Target, the RCK N-terminal domain of the putative K(+) efflux antiporter KefB from Alkalimonas amylolytica: QQHVVIAGFGRIGQGVAQFLQKEQVPYIGLDLDAARVKNARLADVPVFYADSTDPDTLIAVGLAKARLLVISHEDLSAALTTLRHARTLHPDLPVIVRTRDESHVAELRQAGATEVIP

Starting binder, an antibody Fv: VH: EVQLVQSGAEVKKPGASVKVSCKASGYTFNNYALHWVRQAPGQGLEWIGGIIPVIGNTKYRQKFQGRVTMTADTSTSTVYMELSSLRSEDTAVYYCARGPIVYVSGGDEFGFDVWGQGTLVTVSS VL: DVQVTQSPSSLSASVGDRVTITCRSSQSLLKSYGKNTLSWYLHKPGKAPQLLIYEASNRASGVPDRFSGSGSGTDFTLTISSLQPEDFATYYCMQLYLLTATFGQGTKVEIK

Predicted structure:
């Protein structure tokens, strides 16, 4: 509780996790790449195989009591789905979305992202 | 060696509370969830709830909602279950068990693979 | 709320018998990534439960080959191909998904 949820644990998600670890902020990472999850778990990084577009997953990782959600999915559809469920579960939650490029920044902001960082 | 070691047996009167501890060792505590399961005499196994210690998130079976609180102390690798407003029907052996944080493919998704030895809680007048 | 129901509630069998226990779920346990969130446990009085089968069909480490699990979706089966003296126990199926678990009511396997 008062933790950070990181949806997508690629290069960007790993960078966020390193910062949070240094600052002693609790976090949990979610990713659908099984090899990435396995490697993180071997390094004692709390990243787990899970689908962040499933609202029950977000409930299970306590999103309603989180302080921040970081969405770093490469797939726009997954990012939007995750964002929509997050706003249903926690309307006021700060949500940062990291994107590959600037082509969808306005769409993500209108869907409820607090900040969109290309 | 992976182990879950529970606190000792308790005898309580109706209306009291009980707090059972479960100390984990031999694995990375923050990589797993811990669950509590009980068995009353003559009854089957009954899941009470679970906790993700790394973030403190909990889920409880609905019938225990409002009477049970699970907490974790990551510095001692220990989870606690407190059950309040005890009744004679709460007499049971209480087990803690290790489980995956998310039960999906790609990680170590072995149901409840490690169990504590059990703690008998007796509620009697 | 997922419910799981076992059949039979009890059975009597002899050493060497083939034993079949079924578990039916109120909802599909097959997840989008191709795995069933169903496991099987053995429980003897005075001992902690023991995991036998996870993901419907995978034997846990150290579990003898006579135990097998099958099924998908809503219907699951635990089979003991040749019952041994140490197998007289109560067996439970369990659904576990996203920090929530549900046990079946149990199947007691007794010596005939």
């Amino acid at each position: 509780q008062q933790h950070v949820v990181i949806a997508g644990f690629g290069r960007i998600g790993q960078g966020v996790a390193q910062f949070l670890q240094k600052e002693q902020v609790p976090y949990i990472g979610l990713d659908l790449d099984a090899a990435r999850v396995k490697n993180a778990r071997l390094a004692d990084v709390p990243v787990f195989y899970a689908d962040s577009t499933d609202p029950d997953t977000l409930i299970a990782v306590g999103l309603a009591k989180a302080r921040l959600l970081v969405i770093s999915h490469e797939d726009l559809s997954a990012a939007l789905t995750t964002l929509r469920h997050a706003r249903t579960l926690h309307p006021d939650l700060p949500v940062i979305v990291r994107t590959r490029d600037e082509s969808h920044v306005a769409e993500l902001r209108q869907a409820g992202a607090t900040e969109v960082i290309p | 060696e992976v182990q879950l070691v529970q606190s000792g047996a308790e005898v309580k009167k109706p209306g009291a509370s009980v707090k059972v501890s479960c100390k984990a060792s031999g694995y990375t505590f923050n990589n797993y969830a811990l669950h509590w399961v009980r068995q009353a005499p003559g009854q089957g196994l009954e899941w009470i709830g679970g906790i993700i210690p790394v973030i403190g998130n909990t889920k409880y079976r609905q019938k225990f909602q409002g009477r049970v609180t699970m907490t974790a102390d990551t510095s001692t690798s220990t989870v606690y279950m407190e059950l309040s407003s005890l009744r004679s029907e709460d007499t049971a052996v209480y087990y803690c068990a290790r489980g995956p944080i998310v039960y999906v493919s790609g990680g170590d998704e072995f149901g409840f693979d490690v169990w504590g030895q059990g703690t008998l809680v007796t509620v009697s007048s | 709320d997922v419910q799981v129901t076992q059949s039979p509630s009890s059975l009597s069998a002899s050493v060497g018998d083939r034993v079949t226990i079924t578990c039916r779920s109120s909802q599909s346990l097959l997840k989008s990534y191709g795995k069933n969130t169903l496991s099987w446990y053995l429980h003897k009085p005075g001992k902690a439960p023991q995991l036998l089968i996870y993901e419907a069909s995978n034997r846990a480490s150290g579990v003898p080959d006579r135990f097998s699990g099958s099924g998908s979706g809503t219907d699951f089966t635990l089979t003991i191909s040749s019952l041994q003296p140490e197998d007289f126990a109560t067996y439970y199926c369990m659904q576990l998904y996203l920090l929530t678990a549900t046990f079946g009511q149990g199947t007691k396997v007794e010596i005939k």

Binder residues carry the prefix H: (heavy chain) or L: (light chain) and are numbered sequentially along each chain. Residues without a prefix belong to the target. All structures here are computer models, and the effects on binding are predicted from them rather than measured.

The site centres on a target strand bearing the aromatic residues F48 and Y49, followed by A50. In the starting design, H:I101, H:V102 and H:V104 of CDR-H3 cover this patch, and L:Y33 also rests on Y49. In CDR-H2, H:I55 nestles among target residues H3, I28 and V61. Charged residues border these patches: R41 forms a salt bridge with H:D108, while D44 and D54 hydrogen bond with H:T28 and L:Y97, respectively.

Each variant is made from and compared with the parent sequence, meaning the best design up to that point.

## Variant 1: L:Y33F

The replacement L:Y33F, in CDR-L1, gives a better predicted binder and is carried forward. The ring lies against Y49 with or without its hydroxyl, which suggests that the nonpolar ring is what this contact needs. Elsewhere, the H:N31 backbone gains a hydrogen bond to R41, H:V104 meets R41, and H:S105 meets Y49. The benefit may therefore come partly from a shift in how the heavy chain sits.

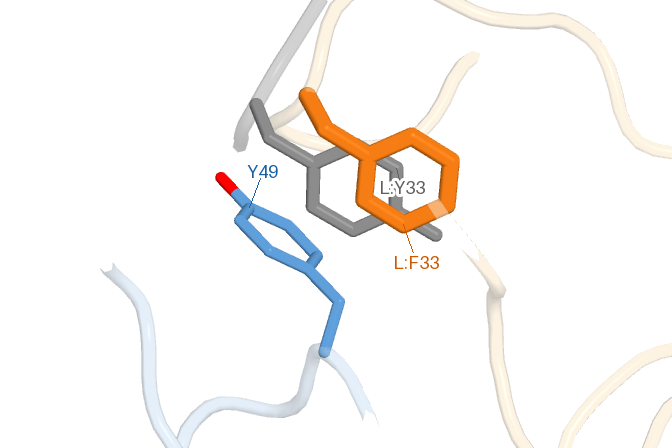
L:Y33F beside target Y49, with the old side chain in gray, the new one in orange and the target in blue. Only one of the repeated predictions is pictured each time, with dashes for its possible hydrogen bonds; a bond that most other predictions lack is treated as absent in the text.

## Variant 2: H:V102I

With H:V102I, in CDR-H3, predicted binding is about the same, and the parent sequence stands. Valine contacts A50, while the longer isoleucine also reaches F48 and V61. However, H:N31 loses its bond to R41, H:V54 leaves P46, and H:S105 leaves Y49. These losses plausibly cancel the local gain.

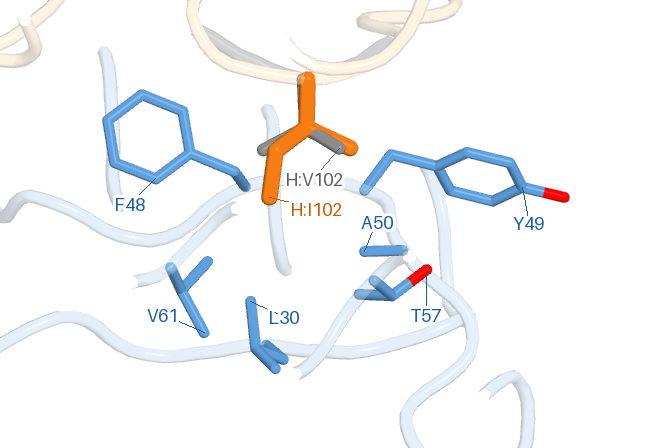
H:V102I with target residues including F48, A50 and V61.

## Variant 3: H:I52M

H:I52M, in CDR-H2, makes a poorer predicted binder and is dropped. Either side chain only grazes A60, so direct contact does not explain the result. New hydrogen bonds form to Q1 and T57, but in the same loop H:I55 loses I28 and H:N57 loses G62. Branched isoleucine may support the loop's shape better than flexible methionine.

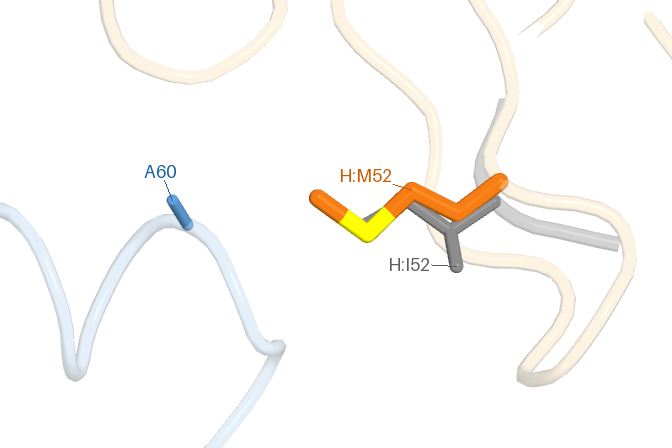
H:I52M next to target A60.

## Variant 4: H:V102I, H:F110Y, L:F33Y and L:Y97L

Combining H:V102I, H:F110Y, L:F33Y and L:Y97L yields a far poorer predicted binder, so none is kept. H:I102 again reaches F48 and V61, and L:Y33 stays on Y49. Positions H:110 and L:97 have no stable target contact in either the parent sequence or the variant.

H:E109 gains a salt bridge to R41, while the hydrogen bonds from H:T28 to D44 and from H:N31 to R41 disappear. Undoing L:Y33F probably contributes, but the large drop cannot be assigned to any one replacement.

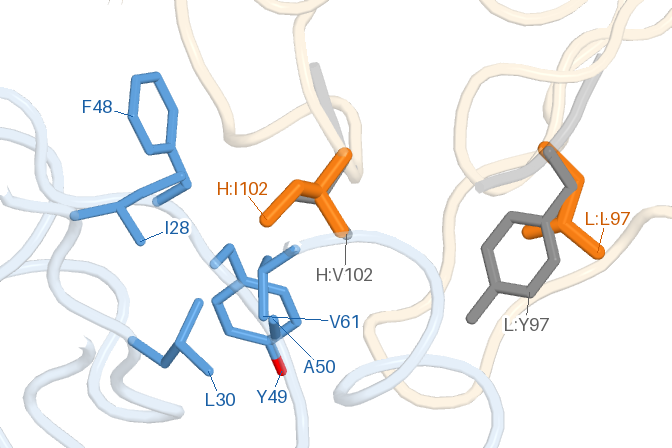
H:V102I and L:Y97L, shown with target residues including F48, Y49, A50 and V61.

## Variant 5: L:F33I

The L:F33I variant is a poorer predicted binder, and phenylalanine stays. Isoleucine still touches Y49, but a branched aliphatic group may fit against that ring less well than a flat aromatic one. The heavy chain shifts too: H:Y32 engages R41 as H:N31 lets go of it, and contacts with P46 and G62 are lost.

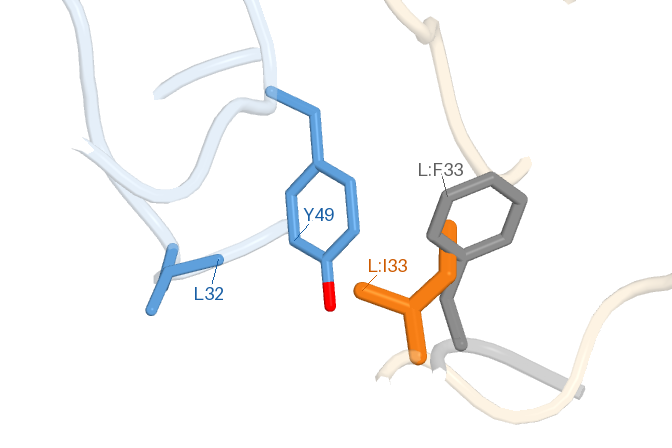
L:F33I near target L32 and Y49.

## Variant 6: H:N31H, H:L34M, H:G111A and L:T37V

Together, H:N31H, H:L34M, H:G111A and L:T37V leave predicted binding essentially unchanged, and the set is not adopted. Of these positions, only H:31, in CDR-H1, consistently touches the target. There, asparagine's backbone bond to R41 gives way to a histidine resting against R41 and D44. H:Y103 gains contact with A50 and D51, while H:T28 and H:V104 lose packing. A neutral sum like this can conceal opposing effects.

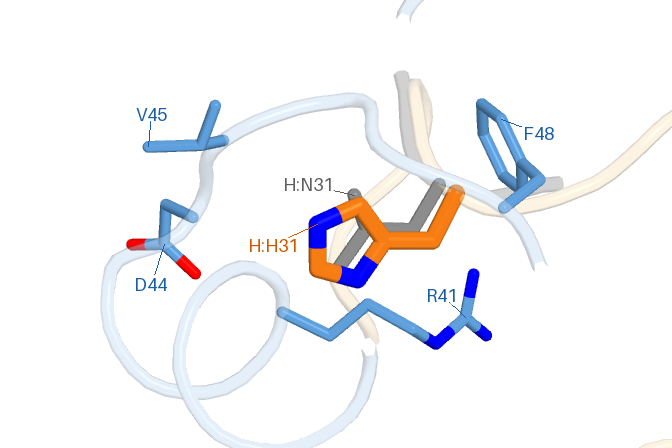
H:N31H among target R41, D44, V45 and F48.

## Variant 7: H:N31W

H:N31W produces a poorer predicted binder and is set aside. Tryptophan spreads over A40, R41 and F48, but the backbone bond to R41 goes, and nearby H:T28 loses both its hydrogen bond and its packing with D44. The bulky indole may gain its own surface at the cost of displacing the rest of CDR-H1.

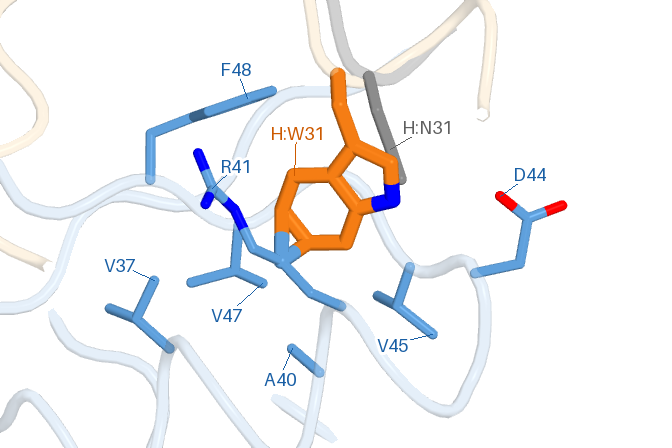
H:N31W with target residues including A40, R41, D44 and F48.

## Variant 8: H:V104D

After H:V104D, in CDR-H3, the design is a comparable predicted binder, so the parent sequence is retained. Nonpolar contact with R41 becomes a salt bridge, while H:N31 loses its bond to R41 and H:V54 leaves P46. Burying a charge costs interactions with water, which may be why the new ion pair brings no net gain.

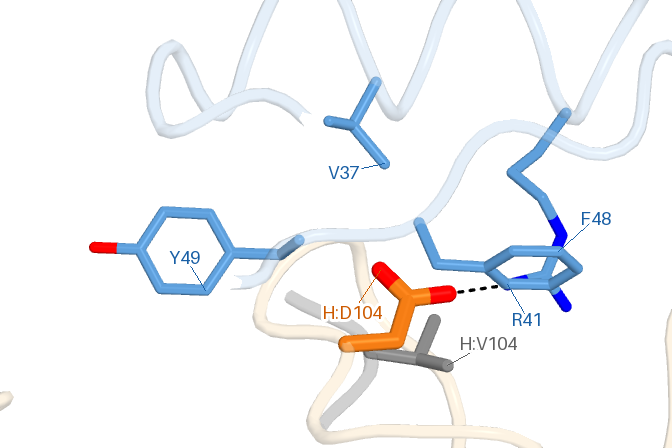
H:V104D beside target V37, R41, F48 and Y49.

## Variant 9: H:N31V

H:N31V makes neither a clearly better nor a clearly poorer predicted binder, and it is not kept. Valine preserves the backbone bond to R41 and adds nonpolar contact with R41 and F48. H:Y32 and H:Y103 also gain contacts, but H:V104 comes off R41 and H:S105 off Y49. The interface seems to be rearranged more than improved.

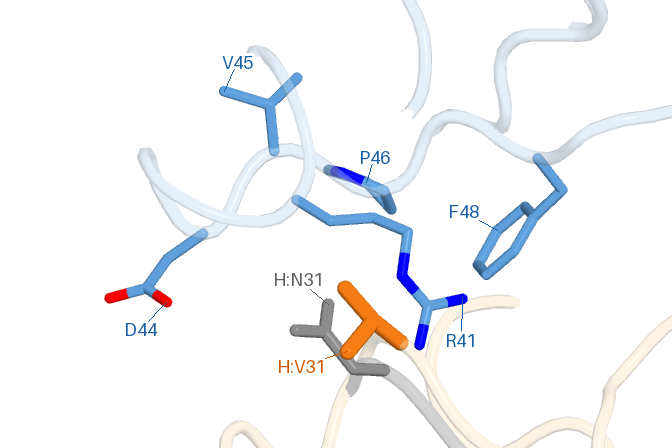
H:N31V with target residues including R41, D44 and F48.

## Variant 10: H:N31H

On its own, H:N31H gives a better predicted binder, which becomes the parent sequence. In place of the backbone bond to R41, histidine lies against R41 and D44 and hydrogen bonds to the V45 backbone. A compact ring that can both pack and hydrogen bond appears to suit this polar border.

The light chain also gains hydrogen bonds to D54 and D56, and L:F33 reaches target L32. Variant 6 has the same histidine without the V45 bond, suggesting that its other replacements offset the benefit.

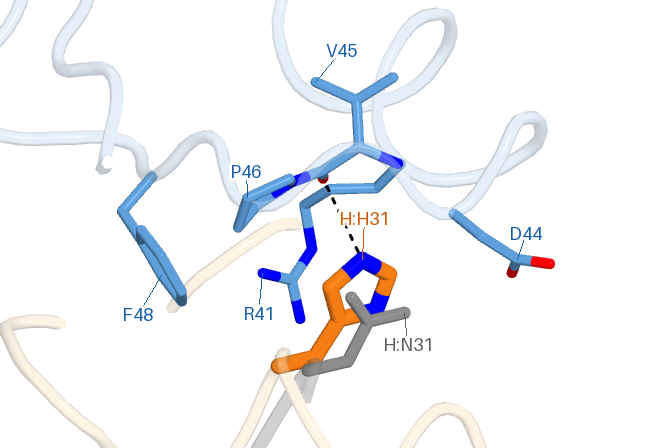
H:N31H among target R41, D44, V45, P46 and F48.

## Variant 11: H:I55T, H:Y103I, H:D108E and L:F33L

The set H:I55T, H:Y103I, H:D108E and L:F33L results in a much poorer predicted binder and is discarded. H:E108 keeps the R41 salt bridge, and L:L33 still touches target L32 and Y49. H:T55 retains the backbone bond with Q1 and the contact with target H3, but loses V61. At H:103, a hydrogen bond to D54 is exchanged for packing against D56. These losses and the removal of aromatic rings are all plausible causes, which this variant cannot separate.

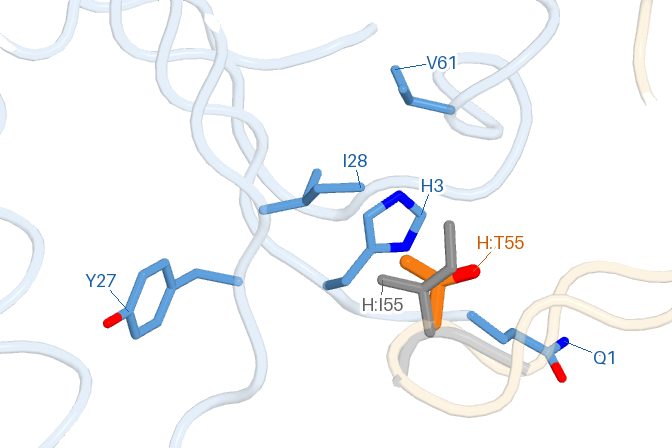
H:I55T with target Q1, H3, Y27, I28 and V61.

## Variant 12: L:F33N

With L:F33N, the design is a poorer predicted binder, and the parent sequence stands. Phenylalanine covers target L32 and Y49, whereas the small, polar asparagine makes no lasting contact. Hydrogen bonds from L:S32 to D54 and from H:H31 to V45 also vanish. Added packing by H:N57 and H:Y103 apparently does not compensate.

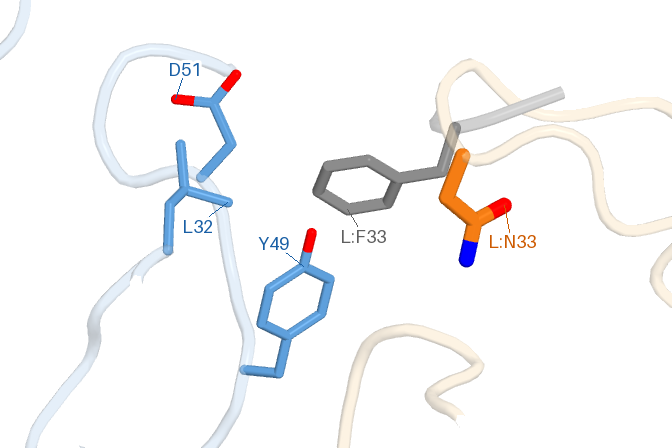
L:F33N near target L32, Y49 and D51.

## Variant 13: H:I55Q

H:I55Q, in CDR-H2, leads to a far poorer predicted binder and is not kept. Isoleucine sits against target H3 and V61, with its backbone bonded to that of Q1. The glutamine variant cannot be placed reliably in the model, so its contacts are unknown. A flexible polar amide probably suits this largely nonpolar spot badly.

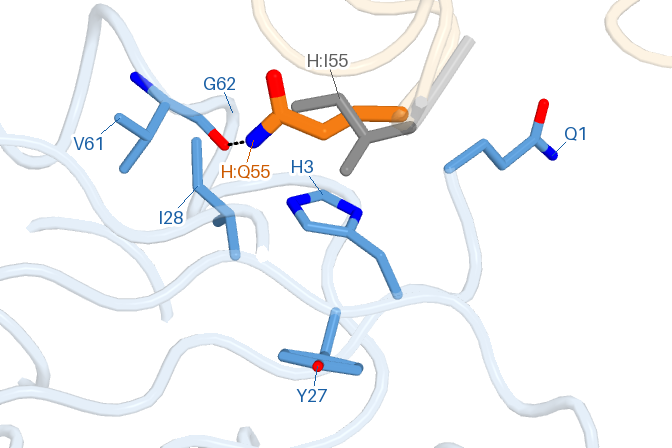
H:I55Q with target residues including Q1, H3, I28 and V61.

## Variant 14: H:I101V, H:V102G, H:V104D and H:S105L

Changing CDR-H3 with H:I101V, H:V102G, H:V104D and H:S105L gives a better predicted binder, and all are carried forward. Where H:S105 only brushes R41 and Y49, leucine lies across A34, V37, K38 and R41 of a target helix, as well as Y49. H:V101 keeps the F48 contact, H:G102 gives up packing against F48 and A50, and H:104 remains marginal to the interface.

The H:D108 salt bridge to R41 is lost, as is the contact of L:F33 with target L32. Leucine's new nonpolar surface is a likely source of the gain, perhaps with glycine letting the loop adjust, but no variant tests either alone.

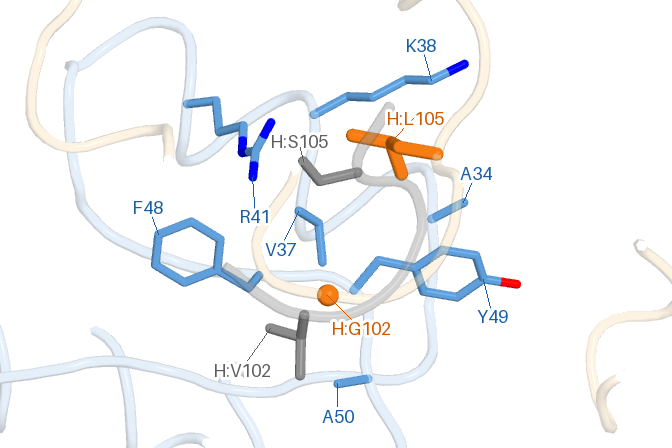
H:S105L and H:V102G with target residues including A34, V37, K38, R41 and Y49.

## The final design

Variant 14 is the best overall and a far better predicted binder than the start, with a confidently modelled interface. It carries L:Y33F, H:N31H, H:I101V, H:V102G, H:V104D and H:S105L.

Final sequence: VH: EVQLVQSGAEVKKPGASVKVSCKASGYTFNHYALHWVRQAPGQGLEWIGGIIPVIGNTKYRQKFQGRVTMTADTSTSTVYMELSSLRSEDTAVYYCARGPVGYDLGGDEFGFDVWGQGTLVTVSS VL: DVQVTQSPSSLSASVGDRVTITCRSSQSLLKSFGKNTLSWYLHKPGKAPQLLIYEASNRASGVPDRFSGSGSGTDFTLTISSLQPEDFATYYCMQLYLLTATFGQGTKVEIK

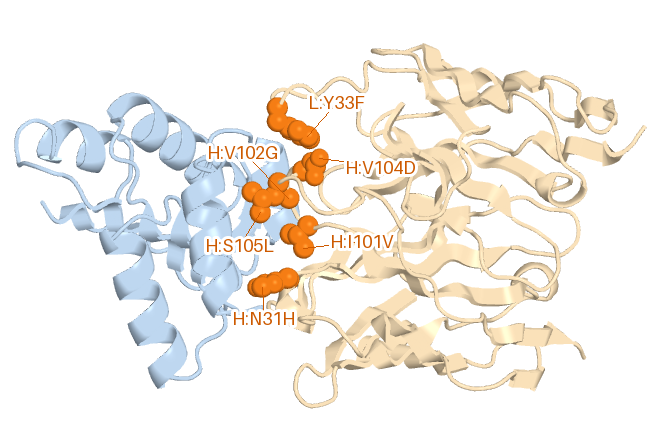
The final complex, with the target in pale blue, the binder in pale orange and side chains that differ from the start as orange spheres.

## What this target wants

The predictions favor nonpolar and aromatic cover around F48 and Y49. In the final model, H:V101 rests on F48, H:Y103 spans target L32 and Y49 to D51 while hydrogen bonding to the target backbone, and H:L105 bridges Y49 and the adjoining helix. The CDR-H3 replacements are supported only as a group. At L:33, phenylalanine is preferred to tyrosine, isoleucine and asparagine, although it is not among the main final contacts.

Around this core, the models favor a hydrophobic isoleucine at H:55, against target H3, Y27, I28 and V61, and a compact polar histidine at H:31, between R41, D44 and the V45 backbone. H:N57 and L:L98 hold the region around A60.

The predictions argue against polar side chains at H:55 or L:33, a bulky tryptophan at H:31, and methionine at H:52. Salt bridges to R41 look like a low priority, since adding one changes little and the best design lacks the one it starts with.